Scientist: What kind of surface does this 89-residue minibinder cover? Its target is a TerB-C domain-containing protein from Gammaproteobacteria.

Target: MKNYPSLRNLLISIFSVDVGLEESDEIAALDSVLNDPVQRADIEDELRQLFQDSSISWSDLLENDEYVVYPADDEVDAKEYVVESLWNRVFPNEKVP

Starting binder: SLPGETMGEKRRRYQKETLKEYAALRRLVREILGESISEEEAKKIVQRVLMAAKRNPVMAPVLQRLAENPGDERAERILRKYVKRLLGV

Structure prediction before any mutation:
Amino acid sequence: MKNYPSLRNLLISIFSVDVGLEESDEIAALDSVLNDPVQRADIEDELRQLFQDSSISWSDLLENDEYVVYPADDEVDAKEYVVESLWNRVFPNEKVP
Amino acid sequence: SLPGETMGEKRRRYQKETLKEYAALRRLVREILGESISEEEAKKIVQRVLMAAKRNPVMAPVLQRLAENPGDERAERILRKYVKRLLGV
């Protein structure tokens, strides 16, 4: 996660279980962050890099020593969660790479 | 995951279950380490312990049992020993 500081901040501050937000509140919080053009650009760049990064574990992205977000069954399930919760919301008119 | 469960339903169930596990571990960590650690330090320790327990197939069900049944003395004793080993105390 050192290569993805803006995504890490989203996962910690919005999506982590201990924040306790329901989905509608998560969407609203994400939209608020994306309303800042500097943060939006950083998040967009990091998402594009993340989806081209063959070295990451999607499961570890969602559950690790810093936060727990989603209990993926495997890497496919984990990636699909990130697609639904982040990619599709940030890039609603683009297909997943 | 449960048969027929949507991603959203799975996430909501996980959230409820994990918050109970977090509460159980927070209590144990506080009892073991006392008031010498800050709340910020305690949160990081509990998160690390939670993740270690979830990854341990023997301890994950013990944690779940204690989270659902806070008065389960056997589950508490087993989990406390595990947490002490993780913390090096």
């Amino acid at each position: 996660m050192k290569n993805y500081p803006s995504l890490r901040n989203l996962l910690i501050s919005i999506f982590s279980v201990d924040v306790g937000l329901e989905e509608s509140d998560e969407i609203a919080a994400l939209d608020s962050v994306l309303n800042d053009p500097v943060q939006r650009a950083d998040i967009e760049d990091e998402l594009r890099q993340l989806f081209q990064d063959s070295s990451i574990s999607w499961s570890d992205l969602l559950e690790n020593d810093e936060y727990v977000v989603y209990p993926a069954d495997d890497e496919v399930d984990a990636k699909e969660y990130v697609v639904e919760s982040l990619w599709n919301r940030v890039f609603p008119n683009e297909k997943v790479p | 995951s449960l048969p027929g469960e949507t991603m959203g339903e799975k996430r909501r169930r996980y959230q409820k279950e994990t918050l109970k596990e977090y509460a159980a571990l927070r209590r144990l960590v506080r009892e073991i380490l006392g008031e010498s650690i800050s709340e910020e330090e305690a949160k990081k320790i509990v998160q690390r312990v939670l993740m270690a327990a979830k990854r341990n197939p023997v301890m994950a069900p013990v944690l779940q049992r204690l989270a659902e049944n806070p008065g389960d003395e056997r589950a508490e004793r087993i989990l406390r020993k595990y947490v002490k080993r993780l913390l090096g105390v």

Colleague: An acidic patch of loops and helices, with nonpolar footholds at target Val17, Val68, Tyr70 and Pro71. The binder's first two helices lie across it. All structures and binding outcomes here are computed predictions, not measurements.

Scientist: Round one is p.Leu19Tyr in binder helix 1, where leucine rests against target Val17 and Asp18. I need something at least as good as the parent sequence, our best so far. Does this clear that bar?

Colleague: No, it is predicted to fall far short. No reliable binding pose emerges, perhaps because the ring is too bulky there.

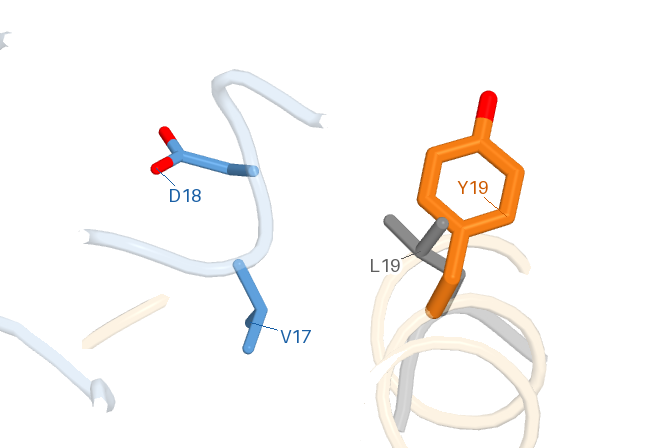
The p.Leu19Tyr substitution beside target Val17 and Asp18, with the old side chain gray, the new one orange and target residues blue. These views use one predicted model apiece and draw its polar contacts as dashes; the text follows the consensus of the predictions, so the two can differ.

Scientist: Binder Lys10, in helix 1, touches target Tyr70 and Pro71, hydrogen-bonds to the latter's backbone and forms salt bridges with Asp73 and Asp77. Should we expect p.Lys10His to improve binding?

Colleague: No, expect a steep decline. The binder cannot be placed with confidence. Histidine is shorter and mostly uncharged, so it probably cannot bridge those aspartates.

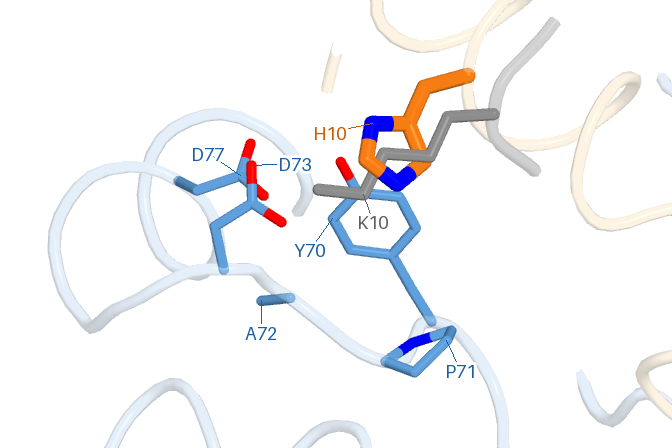
The p.Lys10His site with target Tyr70, Pro71, Asp73 and Asp77.

Scientist: Binder Ala60, in helix 3, has no lasting contact with the target. Is p.Ala60Gly expected to enhance or reduce affinity?

Colleague: It is expected to enhance it, and joins the parent sequence. Glycine makes no lasting contact either, although binder Arg11 now meets target Tyr81 and binder Tyr22 meets target Val68. The helices may settle differently, but the contacts leave the cause open.

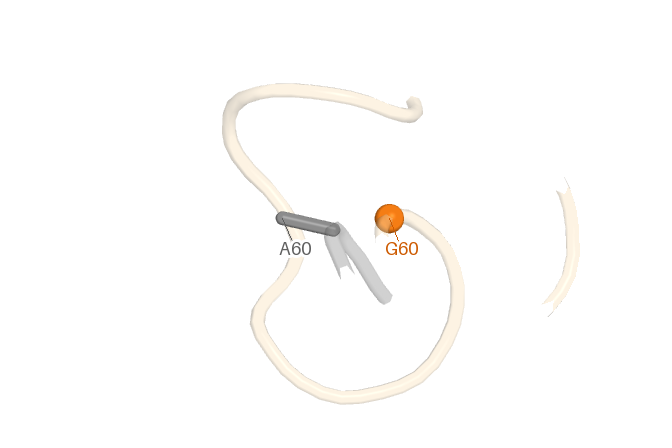
The p.Ala60Gly site, with no target residue close enough to draw.

Scientist: Next come p.Ser1Tyr, p.Met7Phe and p.Arg55Asn. The terminal serine grazes target Asp73, the helix 1 methionine lies against target Tyr70, Glu80, Tyr81 and Glu84, and the helix 2 arginine pairs with target Asp65. Should I prioritize this variant?

Colleague: No, predicted binding falls sharply, with no trustworthy pose. Crowding by the rings or the lost salt bridge could be responsible; this round cannot separate them.

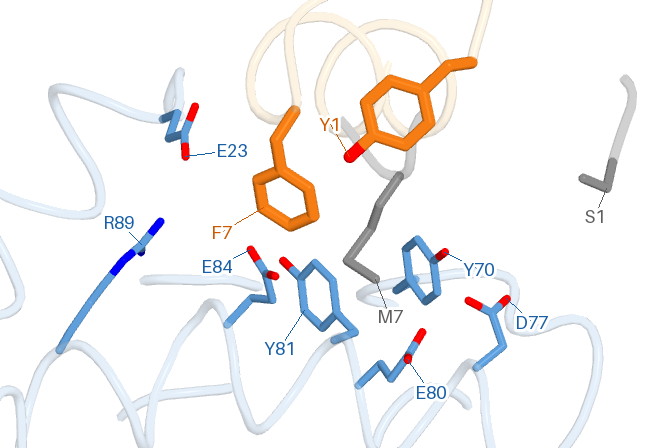
The p.Met7Phe and p.Ser1Tyr substitutions laid onto the earlier pose, with target Tyr70, Glu80, Tyr81 and Glu84.

Scientist: Binder Leu19 touches target Val17. Binder Gln47, in helix 2, hydrogen-bonds to target Asn64's backbone and lies along Asp65, Glu66 and Tyr67. After p.Leu19Met and p.Gln47Asn, how well does it bind?

Colleague: Much less well, by prediction. Methionine keeps target Val17, while asparagine engages only target Glu66, including its backbone. Binder Tyr22 also loses target Val68. The shorter amide may cover the loop poorly, though either substitution could contribute.

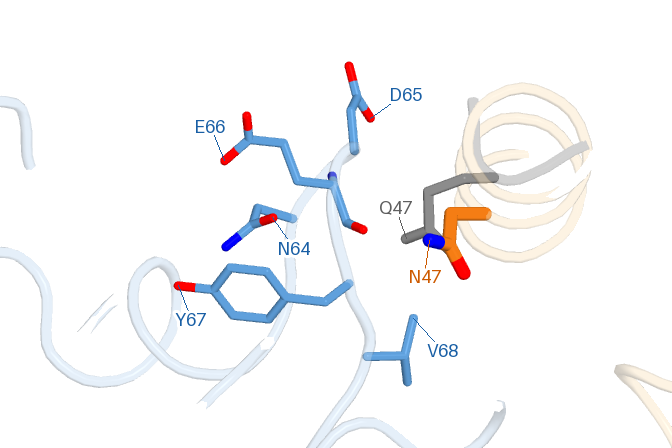
The p.Gln47Asn site along target Asn64 through Val68.

Scientist: Binder Tyr14, in helix 1, nestles among target Val17 and Val68 through Pro71, and hydrogen-bonds to Glu63. Binder Leu50, in helix 2, touches target Val68. Would p.Tyr14Gly with p.Leu50Phe be a gain or a loss?

Colleague: A large predicted loss, leaving no dependable pose. Glycine removes a broad packing surface and may loosen the helix, while phenylalanine might crowd its neighbors.

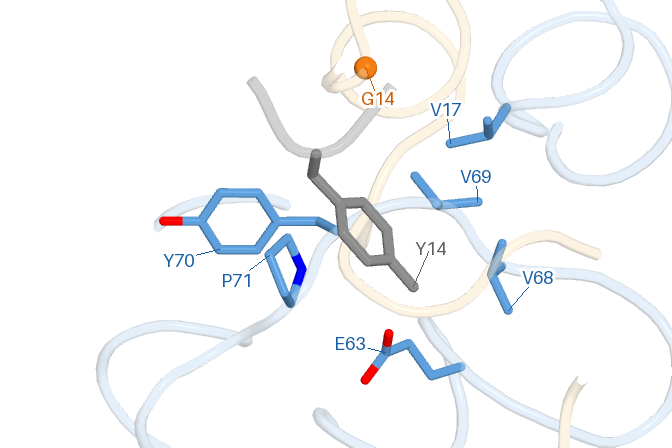
The p.Tyr14Gly substitution on the earlier pose, with target Val17, Glu63 and Val68 through Pro71.

Scientist: Binder Gln15, in helix 1, contacts target Val17 and Gly20 and hydrogen-bonds to Leu21's backbone. Does p.Gln15Phe at least match the parent sequence?

Colleague: No, its predicted binding falls short. The ring meets target Ser16, Val17, Val68 and Val69, but the hydrogen bond disappears, and binder Tyr14 loses its packing against target Val17, Val69 and Tyr70. The two rings may compete for one surface.

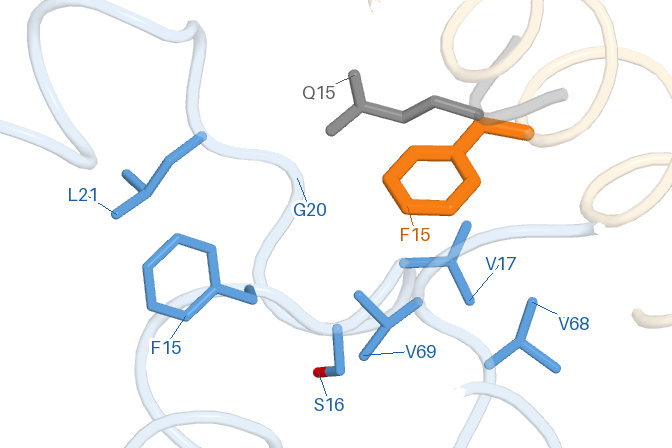
The p.Gln15Phe site among target Ser16, Val17, Leu21, Val68 and Val69.

Scientist: Binder Arg11, in helix 1, hydrogen-bonds to the backbones of target Phe15 and Val69, pairs with Glu26 and touches Tyr70 and Tyr81. In helix 2, binder Met51 covers target Glu63, Asn64 and Val68, and binder Arg55 pairs with target Asp65. Should p.Arg11Lys, p.Met51Gln and p.Arg55Thr together improve things?

Colleague: No, expect a large decline. Lysine keeps the arginine's partners, but glutamine only brushes the target and threonine loses contact. Binder Tyr14 also gives up part of its hold. That suggests trouble in helix 2, without isolating a substitution.

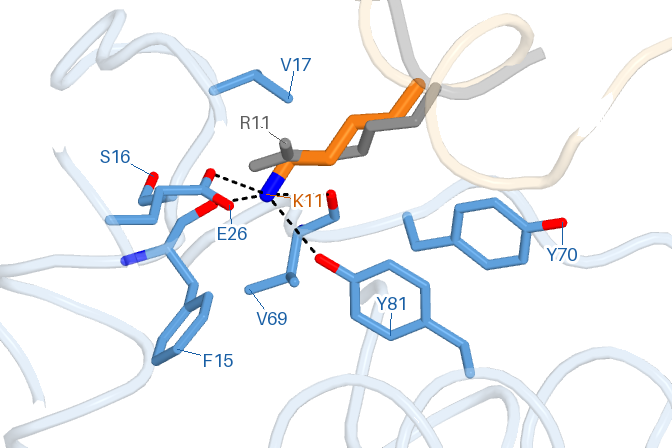
The p.Arg11Lys site with target Phe15, Glu26, Val69, Tyr70 and Tyr81.

Scientist: What about p.Lys10Val with p.Arg55Lys? Binder Lys10 bridges target Asp73 and Asp77, and binder Arg55 pairs with target Asp65. Enhancing or reducing?

Colleague: Expected to be strongly reducing, with no credible docking. Valine, like histidine earlier, lacks lysine's reach and dependable charge, although the second substitution may also matter.

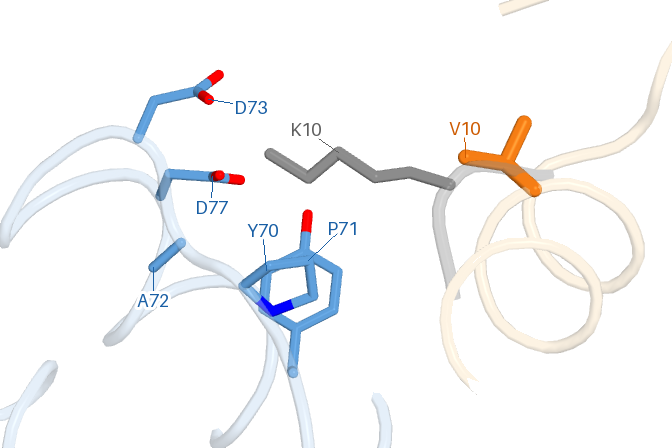
The p.Lys10Val substitution on the earlier pose, near target Pro71, Asp73 and Asp77.

Scientist: This round repeats p.Leu19Tyr, now with Gly60 in the binder and the leucine touching only target Val17. Is it worth prioritizing?

Colleague: No, computed binding again drops steeply and the placement is uncertain. The repeat supports the idea that tyrosine fits this spot poorly.

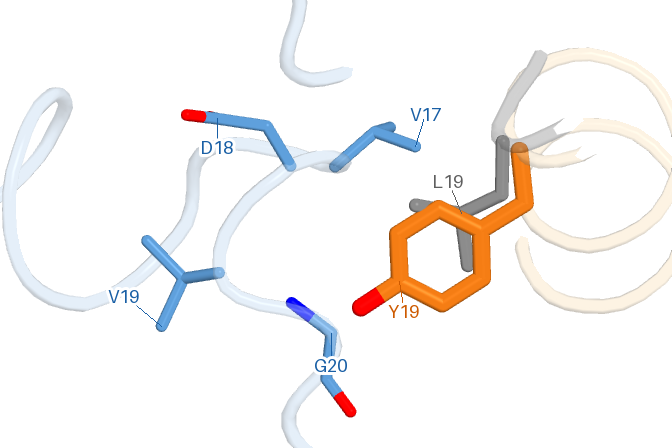
The p.Leu19Tyr site beside target Val17 through Gly20.

Scientist: How well does it bind after p.Arg55Thr alone, which replaces the partner of target Asp65?

Colleague: Probably far less well; the prediction settles on no convincing pose. This substitution is damaging by itself, plausibly because a short, neutral side chain cannot keep the salt bridge.

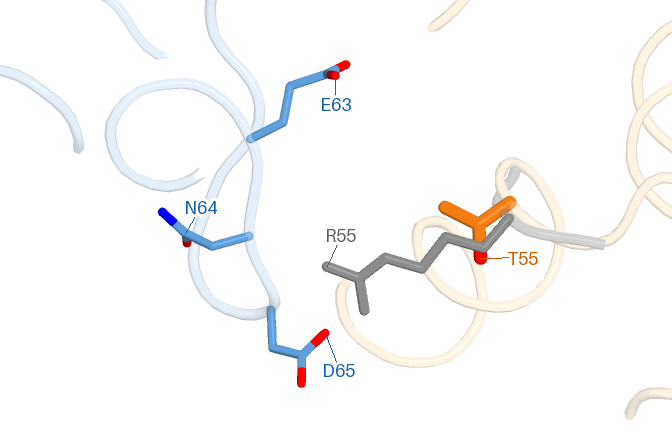
The p.Arg55Thr substitution on the earlier pose, with target Glu63, Asn64 and Asp65.

Scientist: Binder Gln15 still contacts target Val17, Gly20 and Leu21, and binder Leu19 rests on target Val17. Would p.Gln15Arg with p.Leu19Ile be a gain or a loss?

Colleague: A predicted gain, and both enter the parent sequence. The pose shifts, and binder Arg15 takes over the site binder Arg11 held, pairing with target Glu26 and hydrogen-bonding to Tyr81 and the Phe15 and Val69 backbones. Binder Arg11 moves to target Asp77, Glu80 and Glu84, while binder Met7 loses much of its packing. Isoleucine touches target Val17 and Gly20. Engaging more acidic residues with two arginines is a plausible explanation, but neither substitution appears alone.

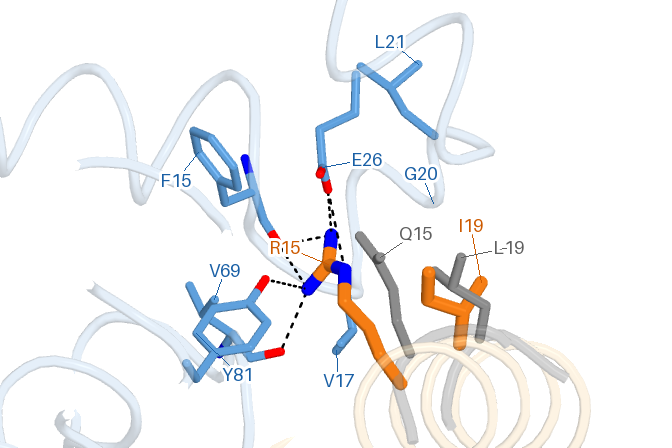
The p.Gln15Arg and p.Leu19Ile substitutions, with the old binder laid onto the new pose, near target Phe15, Val17, Glu26, Val69 and Tyr81.

Scientist: Binder Leu50 now only skims target Val17 and Val68. Does p.Leu50Val clear the bar set by this parent sequence?

Colleague: No, it is predicted to fall far below. Valine has no stable target contact. Binder Lys10 regains target Asp73 and Asp77, but binder Arg12 loses target Glu23 and binder Arg11 loses target Glu80. Leucine may support the helix packing that positions those arginines.

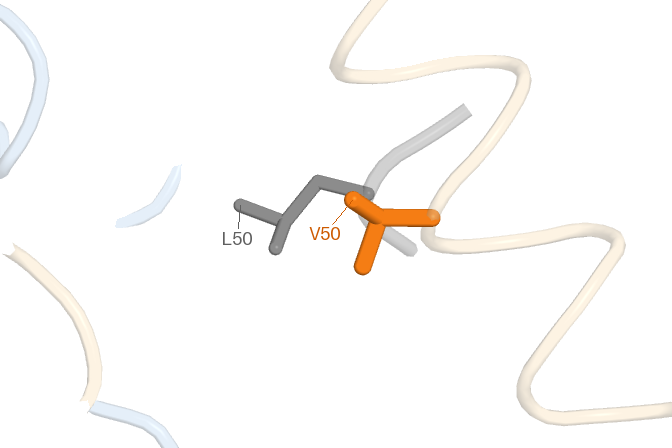
The p.Leu50Val site, with the old binder laid onto the new pose and no target residue near enough to draw.

Scientist: Next are p.Ala42Leu in helix 2, and p.Val58Ile and p.Glu68Ala in helix 3. None of these binder positions consistently touches the target. Should we expect improvement?

Colleague: Yes, improvement is expected, and all three carry forward. The new residues also stay off the target, so contacts don't explain it. Better internal packing or helix stability is possible.

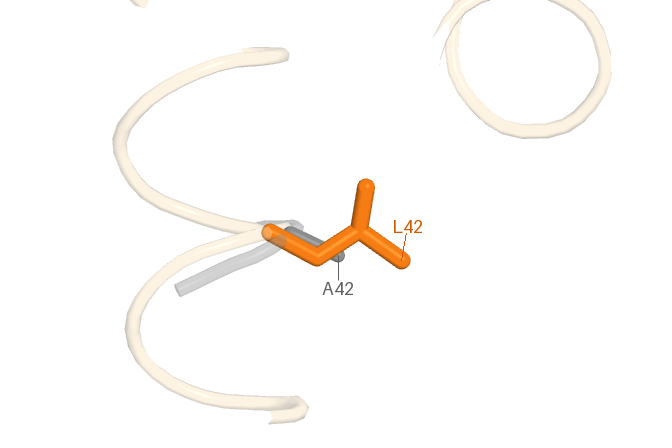
The p.Ala42Leu site, with no target residue within drawing distance.

Scientist: Binder Tyr14 now touches target Tyr70 and Pro71, hydrogen-bonding to the latter's backbone. Binder Tyr22, further along helix 1, covers target Val17 and Asp18, and binder Lys43, in helix 2, pairs with that aspartate. Would p.Tyr14Phe, p.Tyr22Leu and p.Lys43Arg together enhance or reduce affinity?

Colleague: They are expected to reduce it greatly. The pose shifts: phenylalanine lies against target Val17 and Val68 through Pro71, leucine keeps only Asp18, and arginine scarcely reaches it. Binder Met7 regains its packing, but binder Arg11 loses its salt bridges. Lost polar contacts may outweigh the added packing, with no single substitution identifiable as the cause.

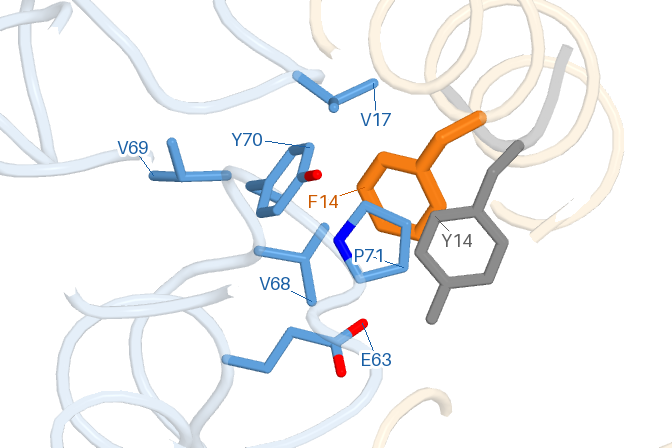
The p.Tyr14Phe site, with the old binder laid onto the new pose, near target Val17 and Val68 through Pro71.

Scientist: Binder Arg11 lies against target Tyr70, Glu80 and Tyr81 and bridges Asp77 and Glu84. Should I prioritize p.Arg11Tyr?

Colleague: No, modelled binding falls. Tyrosine touches target Tyr70, Tyr81 and Glu84 but forms no salt bridges, and binder Arg15 loses its hydrogen bond to target Tyr81. Packing apparently cannot replace the charge.

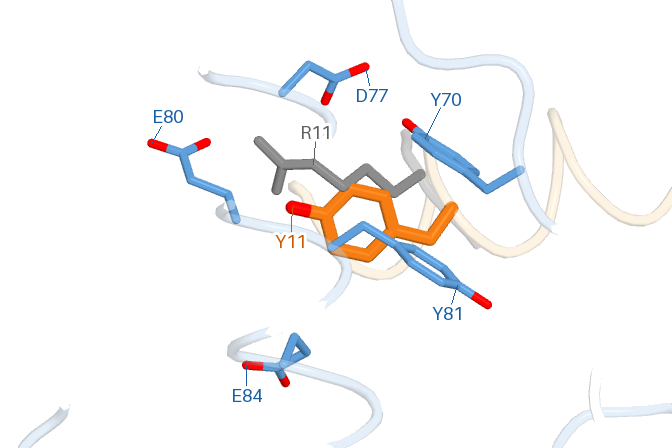
The p.Arg11Tyr site with target Tyr70, Asp77, Glu80, Tyr81 and Glu84.

Scientist: Which design comes out best overall?

Colleague: The one carrying p.Gln15Arg, p.Leu19Ile, p.Ala42Leu, p.Val58Ile, p.Ala60Gly and p.Glu68Ala. It is predicted to bind far better than the start, with a confidently modelled interface.

Final binder: SLPGETMGEKRRRYRKETIKEYAALRRLVREILGESISEEELKKIVQRVLMAAKRNPIMGPVLQRLAANPGDERAERILRKYVKRLLGV

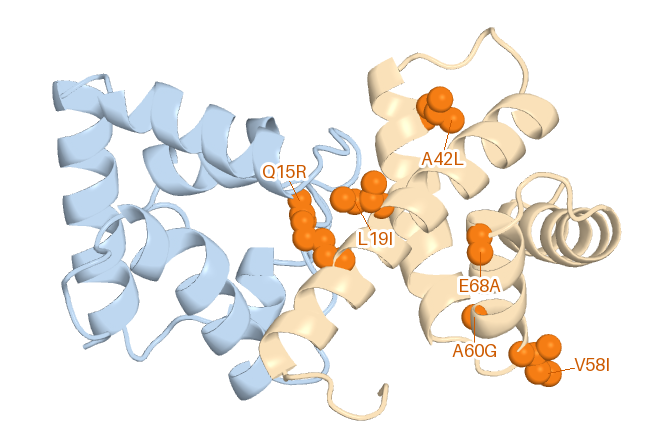
The whole final complex, with the target pale blue, the binder pale orange and side chains that differ from the start as orange spheres.

Scientist: So what does this target want from a binder?

Colleague: The predictions favor long, positive side chains facing its acids: binder Arg15 at target Glu26 and the nearby backbone, binder Arg11 at target Asp77 and Glu84, binder Lys43 at target Asp18, and binder Arg55 at target Glu63. Between them, the favored design covers target Tyr70 and Pro71 with binder Tyr14, target Val17 with binder Ile19 and Tyr22, and target Val68 with the long side chains of binder Gln47 and Met51.

On the binder, the predictions argue against tyrosine at 11 or 19, phenylalanine at 15, threonine at 55 and, at least in the earlier pose, replacing Lys10. They also favor keeping Leu50 and attending to positions off the interface, where little direct contact can still mean a clear change in computed binding.